Q: The target is a PerC family transcriptional regulator from Escherichia.

Its sequence is: MITDKKAEELEQRGLWRRAAARWQELLLNYLQEDDRICIQRRIQHCLKRAKMKSQRATSPQLLASQSMTTCGSAVGE

The starting nanobody, numbered sequentially along its chain, is: DVQLQASGGGSVQAGGSLRLSCVASQNILSLKSMGWYRQVPGSQRERVALIRGELIAIAGSVEGRFTISRDNAKNSIYLQMNNLKPEDSAVYYCRADGRGSYWGQGTQVTVSS

This is the structural model for those sequences.
Amino acid sequence: MITDKKAEELEQRGLWRRAAARWQELLLNYLQEDDRICIQRRIQHCLKRAKMKSQRATSPQLLASQSMTTCGSAVGE
Amino acid sequence: DVQLQASGGGSVQAGGSLRLSCVASQNILSLKSMGWYRQVPGSQRERVALIRGELIAIAGSVEGRFTISRDNAKNSIYLQMNNLKPEDSAVYYCRADGRGSYWGQGTQVTVSS
């Protein structure tokens, strides 16, 4: 499980590009490979959410599927 | 060089709690990260928790039971271990990364069923 208070606050506020930038700052070379993969998945999730919000891509089904799993706790997914 | 002093280990029954402490010999704000590892005989050390700035990483095997925290004024990090299980029995080590990597001496945690 990986958490970051600042990144999670930005996600909760819907500030997805800023959240992605914060996660990118946290992508450090000395982290374990699993941690880096977890952060990269979080970045991709944030960027996908930002693209849909910015373009007014309004598929409720797509937004629901993106909210099902965060990286970290289960490691699976 | 950074010297790390770990303490707080001991024996406890399953379901109990312990709090480990690690005091650094220099200002921990100058370190890149700190964390806790554990090792049982015959196995490699495994990372239990890591803290760097606002980022926290917790091993899946202890998620929801262990919490890492930092007190900058005391140059210390802590590992709060709740709902302990016999499989948590190990020697626990504090680690810091800065200009180099540093290990504290281990502190034994023993959980009996």

A: Every structure and outcome discussed here is a prediction, and none comes from a binding measurement.

Q: What does I58K, in the nanobody's CDR2 loop, do?

A: The calculation is indifferent to it. Neither the starting design nor the mutant can be placed reliably on the target, so there are no contacts to compare. Ile58 stays.

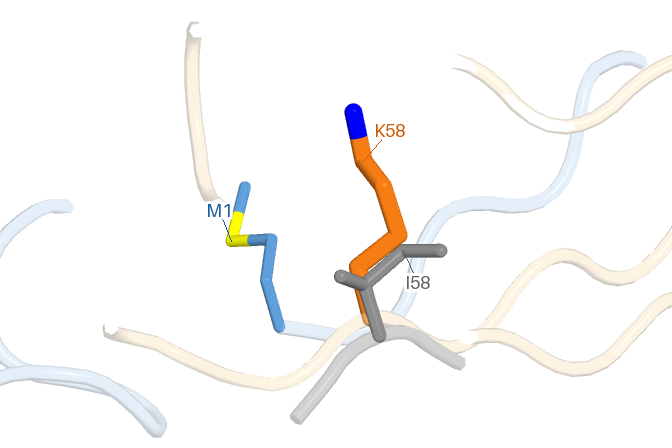
The I58K change beside target Met1, with the old side chain in gray, the new one in orange and target residues in blue. Only one of the repeated predictions is pictured each time, with dashes for its possible hydrogen bonds; the text counts only contacts that most of the models share.

Q: What about L55W, also in CDR2?

A: It is disfavored by the calculation. The binding mode is uncertain with either leucine or the much bulkier tryptophan, so contacts cannot explain the drop. The starting sequence remains the best design so far.

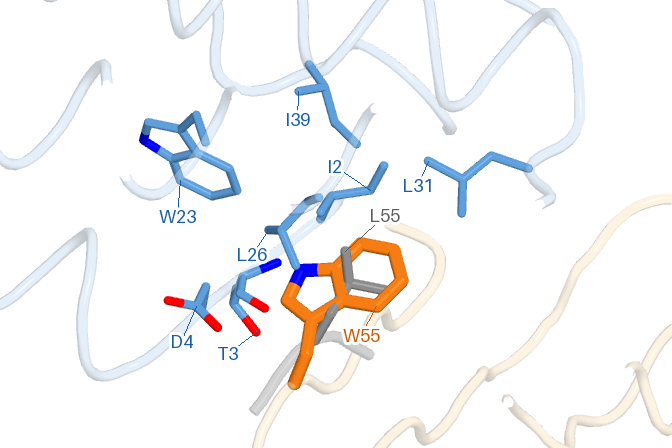
The L55W change with target Ile2, Trp23, Leu26 and Ile39.

Q: And E54Y, one position earlier?

A: The calculation favors this change, and it is carried forward. With Glu54 the nanobody has no settled position; with Tyr54 it does. The tyrosine's backbone hydrogen-bonds to that of target Lys5, and the residue rests against Lys5 and Lys6. Glutamate might seem the natural partner for lysines, but their side chains have long hydrocarbon stems, which plausibly suit an aromatic ring.

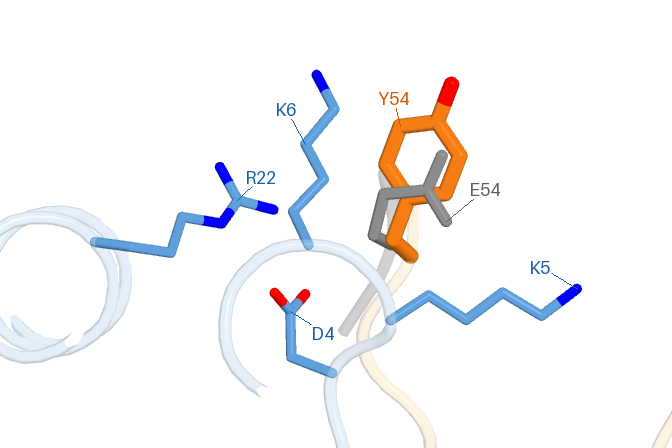
The E54Y change with target Asp4, Lys5, Lys6 and Arg22.

Q: How does I58F fare on that background?

A: It is disfavored. In the best design so far, binder Ile58 lies against target Met1, and the two share a backbone hydrogen bond. With phenylalanine, the model no longer finds a dependable arrangement. The ring may fit poorly beside Met1, and isoleucine is retained.

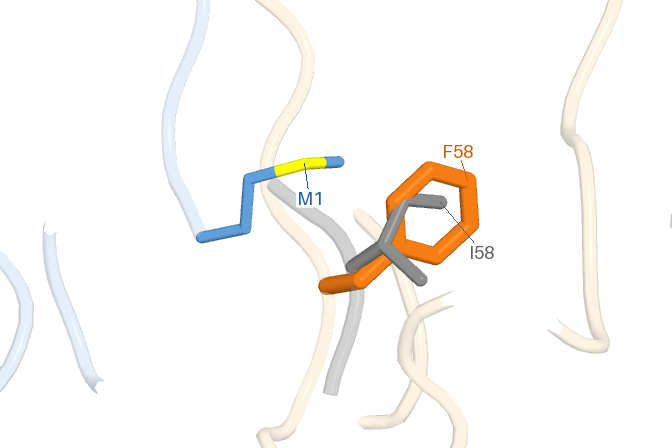
The I58F change beside target Met1.

Q: What happens with R52M, in CDR2?

A: The calculation strongly favors it. Binder Arg52 only grazes target Tyr30, whereas Met52 settles against Asn29 in the same target loop. Methionine is long and flexible like arginine but uncharged, so it can probably nestle there without the cost of burying an unpaired charge. Met52 joins Tyr54 in the best design so far.

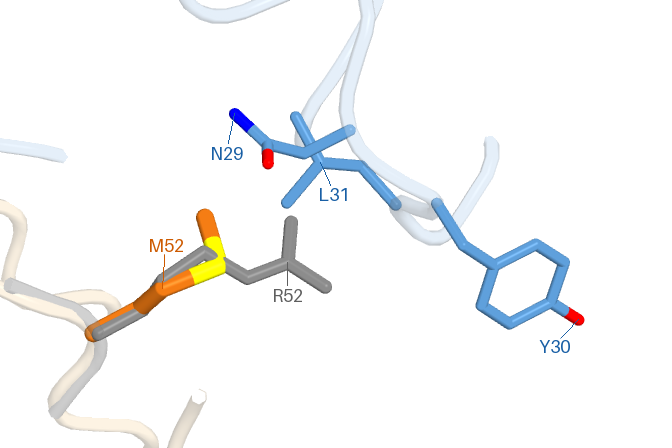
The R52M change with target Asn29, Tyr30 and Leu31.

Q: Where does L55F lead?

A: To a mutant that the calculation favors. Binder Leu55 contacts target Ile2 and Leu26, with a backbone hydrogen bond to Asp4. Phe55 keeps all of these and also reaches Trp23 and Ile39, although binder Ala57 loses its close contact with Ile2. The ring appears to fill a hydrophobic pocket between the target's first strand and its helices more completely than leucine does. This change is kept too.

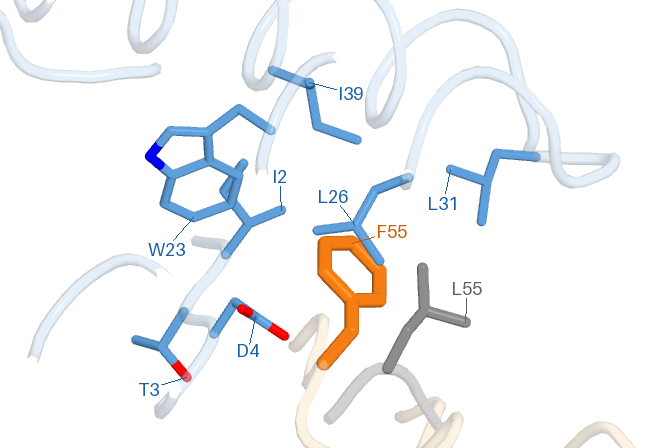
The L55F change with target Ile2, Asp4, Trp23, Leu26 and Ile39.

Q: What is the effect of F55K?

A: It is strongly disfavored. Phe55 sits among target Ile2, Trp23, Leu26 and Ile39, and with lysine in its place the complex cannot be modelled with any certainty. A charged amine would be expected to pay heavily for leaving water to enter such greasy surroundings. Phe55 stays.

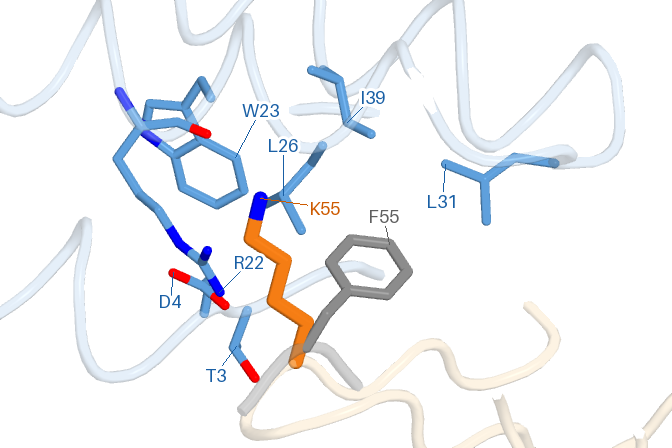
The F55K mutant laid onto the earlier design's pose, with target Trp23, Leu26 and Ile39.

Q: And I56R, next along CDR2?

A: The calculation neither favors nor disfavors it. Binder Ile56 makes a backbone-to-backbone hydrogen bond with target Thr3, and Arg56 makes the same one. Because that bond does not involve the side chain, it makes sense that two very different residues can serve. With nothing gained, Ile56 is retained.

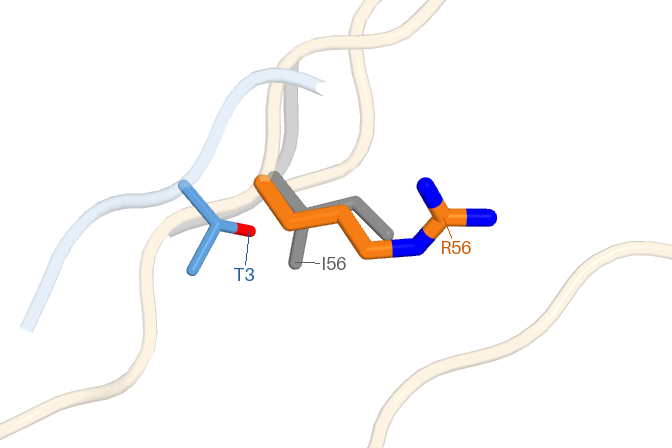
The I56R change beside target Thr3.

Q: How does F55H compare with the best design so far?

A: The calculation disfavors it by a wide margin. Phenylalanine's fit against target Ile2, Trp23, Leu26 and Ile39 gives way to an uncertain binding mode. Histidine is also a flat ring, but it is smaller and its nitrogens need hydrogen-bond partners, which suggests that the pocket needs nonpolar character as well as shape. The change is dropped.

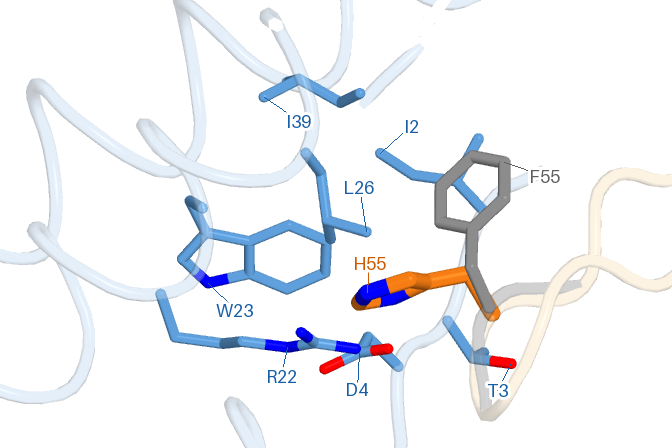
The F55H mutant laid onto the earlier design's pose, with target Ile2, Trp23, Leu26 and Ile39.

Q: What does A57S do in CDR2?

A: It is strongly disfavored. Binder Ala57 only brushes target Met1, Ile2 and Asp35. In the mutant, the nanobody shifts on the target and Ser57 has no consistent partner there. Such light contacts do not readily explain so large an effect, though the added hydroxyl may be awkward near Met1 and Ile2. Alanine stays.

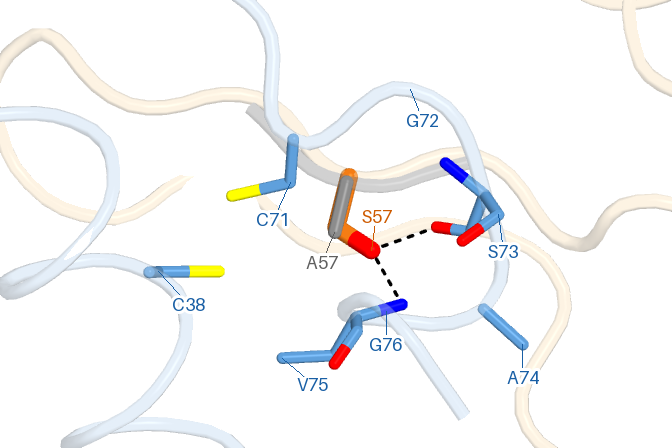
The A57S change with the old binder laid onto the new pose, showing target Cys38 and Cys71 through Gly76.

Q: What about M52V?

A: This mutant is heavily disfavored by the calculation. In the best design so far, Met52 lies against both target Asn29 and Leu31, while Val52 makes only faint contact with Asn29. Binder Lys32 also loses its hold on Asn29, although Phe55 picks up Leu31. Short, branched valine probably lacks the reach to cover this loop. Taken with the arginine result, that suggests a need for both length and nonpolar character, and Met52 is kept.

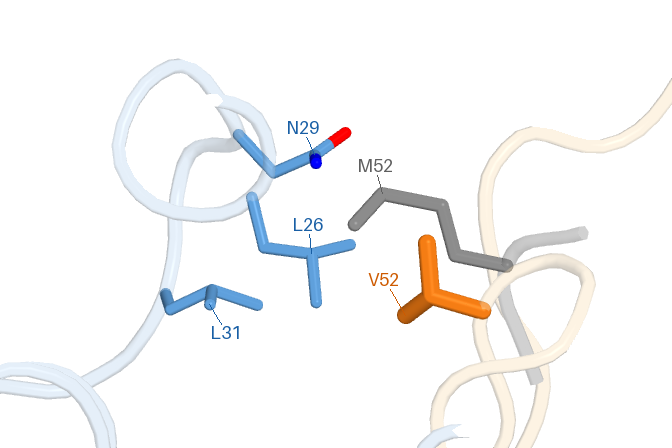
The M52V change with target Leu26, Asn29 and Leu31.

Q: How does F55N turn out?

A: The calculation strongly disfavors it. Phe55's contacts with the target's hydrophobic pocket are replaced by no trustworthy arrangement at all. Asparagine is uncharged, but it would probably leave much of the space empty while setting a polar amide against Trp23 and Leu26. The best design so far is unchanged.

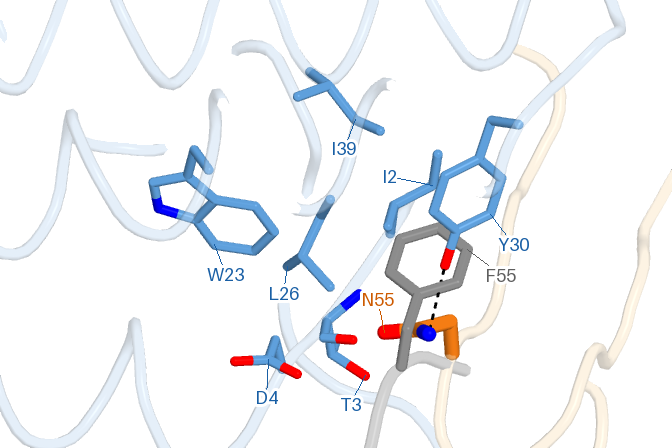
The F55N change with target Ile2, Trp23, Leu26 and Ile39.

Q: And K32T, in CDR1?

A: It makes no real difference to the calculation. Binder Lys32 leans on target Asn29, and the shorter Thr32 hardly reaches it. Since weakening the contact costs so little, it is probably peripheral. Lys32 remains.

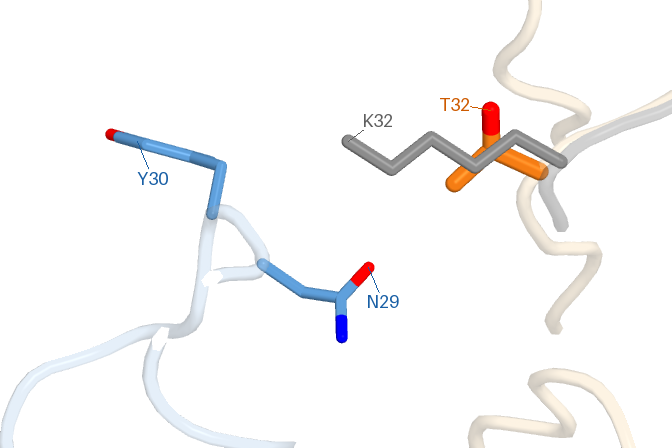
The K32T change with target Asn29 and Tyr30.

Q: What comes of Y54R?

A: It is sharply disfavored. Tyr54 rests against target Lys5 and Lys6 and bonds to the Lys5 backbone, whereas the arginine mutant has no well-defined placement. Repulsion from the lysines could contribute, but the oppositely charged glutamate also gives no settled complex in the starting design, so charge is unlikely to be the whole story. Tyr54 stays.

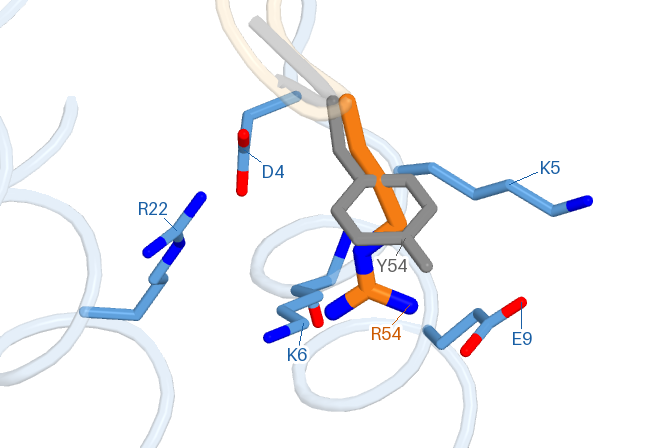
The Y54R mutant laid onto the earlier design's pose, with target Lys5, Lys6, Glu9 and Arg22.

Q: What does the calculation make of I58P?

A: It strongly disfavors the change. Ile58 offers target Met1 both a nonpolar surface and a backbone hydrogen bond, and with proline the predicted complex becomes unreliable. Proline has no backbone NH and restricts the chain's shape, either of which could disrupt the pairing. Phenylalanine is also disfavored here, so the side chain's fit probably matters too. Ile58 is kept.

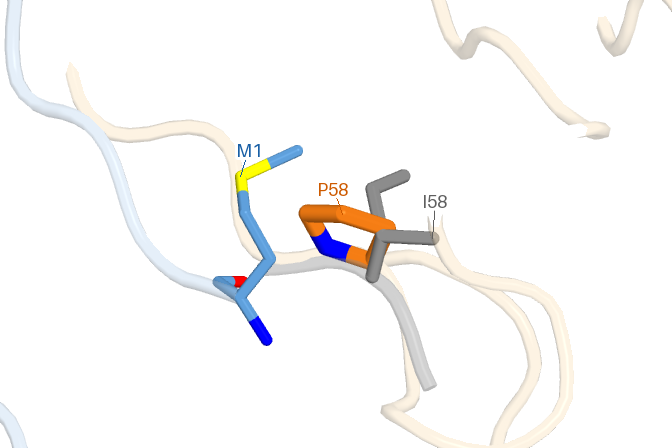
The I58P mutant laid onto the earlier design's pose, beside target Met1.

Q: And Y54F?

A: It is strongly disfavored by the calculation. Phenylalanine lacks only tyrosine's hydroxyl, yet the well-defined fit against target Lys5 and Lys6 becomes uncertain. The hydroxyl therefore seems important, perhaps because it suits the charged surroundings. The contacts do not show why, since Tyr54's identified hydrogen bond uses its backbone. Tyrosine is retained.

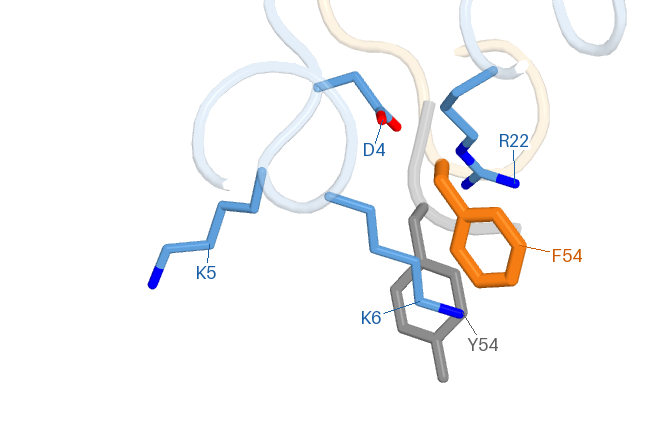
The Y54F change with target Asp4, Lys5, Lys6 and Arg22.

Q: How about Y54L?

A: The calculation disfavors it strongly. Tyr54's contacts with target Lys5 and Lys6 again give way to an unresolved binding mode. Leucine has neither ring nor hydroxyl, and together with the phenylalanine result this suggests that hydrophobic bulk alone is not enough. The change is not kept.

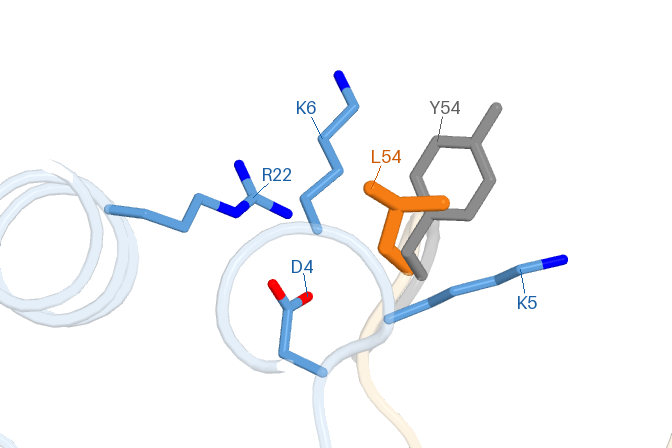
The Y54L mutant laid onto the earlier design's pose, with target Asp4, Lys5, Lys6 and Arg22.

Q: What does F55G do?

A: Its mutant is heavily disfavored. Without a side chain, nothing replaces Phe55 among target Ile2, Trp23, Leu26 and Ile39, and the model cannot settle on a complex. Glycine could in principle still make the backbone bond to Asp4, so that bond alone is probably insufficient, and the added flexibility may also loosen CDR2. Phe55 stays.

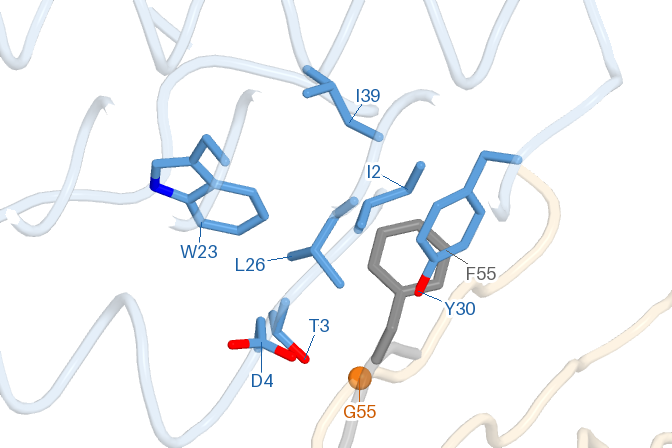
The F55G change with target Ile2, Asp4, Trp23, Leu26 and Ile39.

Q: Which design comes out best overall?

A: The one carrying E54Y, R52M and L55F. The calculation strongly favors it over the start and predicts its interface with confidence.

Its sequence is: DVQLQASGGGSVQAGGSLRLSCVASQNILSLKSMGWYRQVPGSQRERVALIMGYFIAIAGSVEGRFTISRDNAKNSIYLQMNNLKPEDSAVYYCRADGRGSYWGQGTQVTVSS

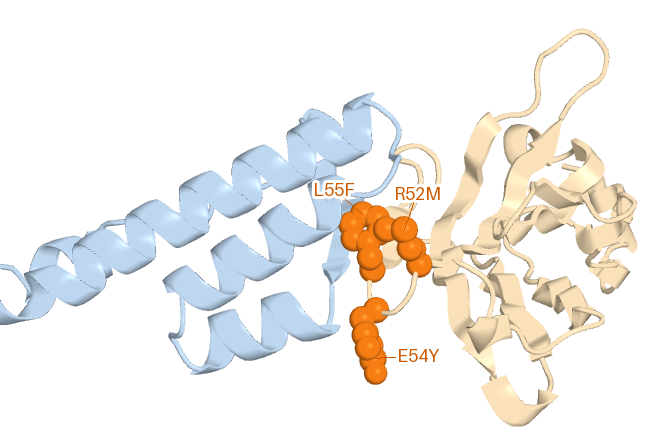
The whole final complex, with the target in pale blue, the binder in pale orange and the side chains that differ from the start as orange spheres.

Q: What does this target want from a binder?

A: The predictions favor a CDR2 that runs alongside the target's first strand, much like an antiparallel sheet partner. Binder Tyr54, Ile56 and Ile58 pair backbone to backbone with target Lys5, Thr3 and Met1, and the Phe55 backbone bonds to Asp4.

Side chains then supply the fit. Position 55 calls for a nonpolar group in the pocket of target Ile2, Trp23, Leu26 and Ile39, with phenylalanine preferred to leucine. Position 54 calls specifically for tyrosine, among the residues tried, against Lys5 and Lys6. Position 52 does best with long, uncharged methionine over Asn29 and Leu31, and position 58 with isoleucine beside Met1.

Two framework residues also contribute contacts, though their importance is untested. Binder Arg47 meets target Gln32 and forms a salt bridge with Asp35, while binder Glu63 touches Met1 and Val75. There appears to be more freedom at binder positions 56 and 32, which tolerate arginine and threonine respectively.

The predictions argue against polar or charged residues or glycine at 55, arginine or valine at 52, serine in place of Ala57, and proline or phenylalanine at 58. Tryptophan at 55 is also disfavored, though only on a background with no settled binding mode. At 54, they caution against giving up tyrosine, even for a residue as similar as phenylalanine.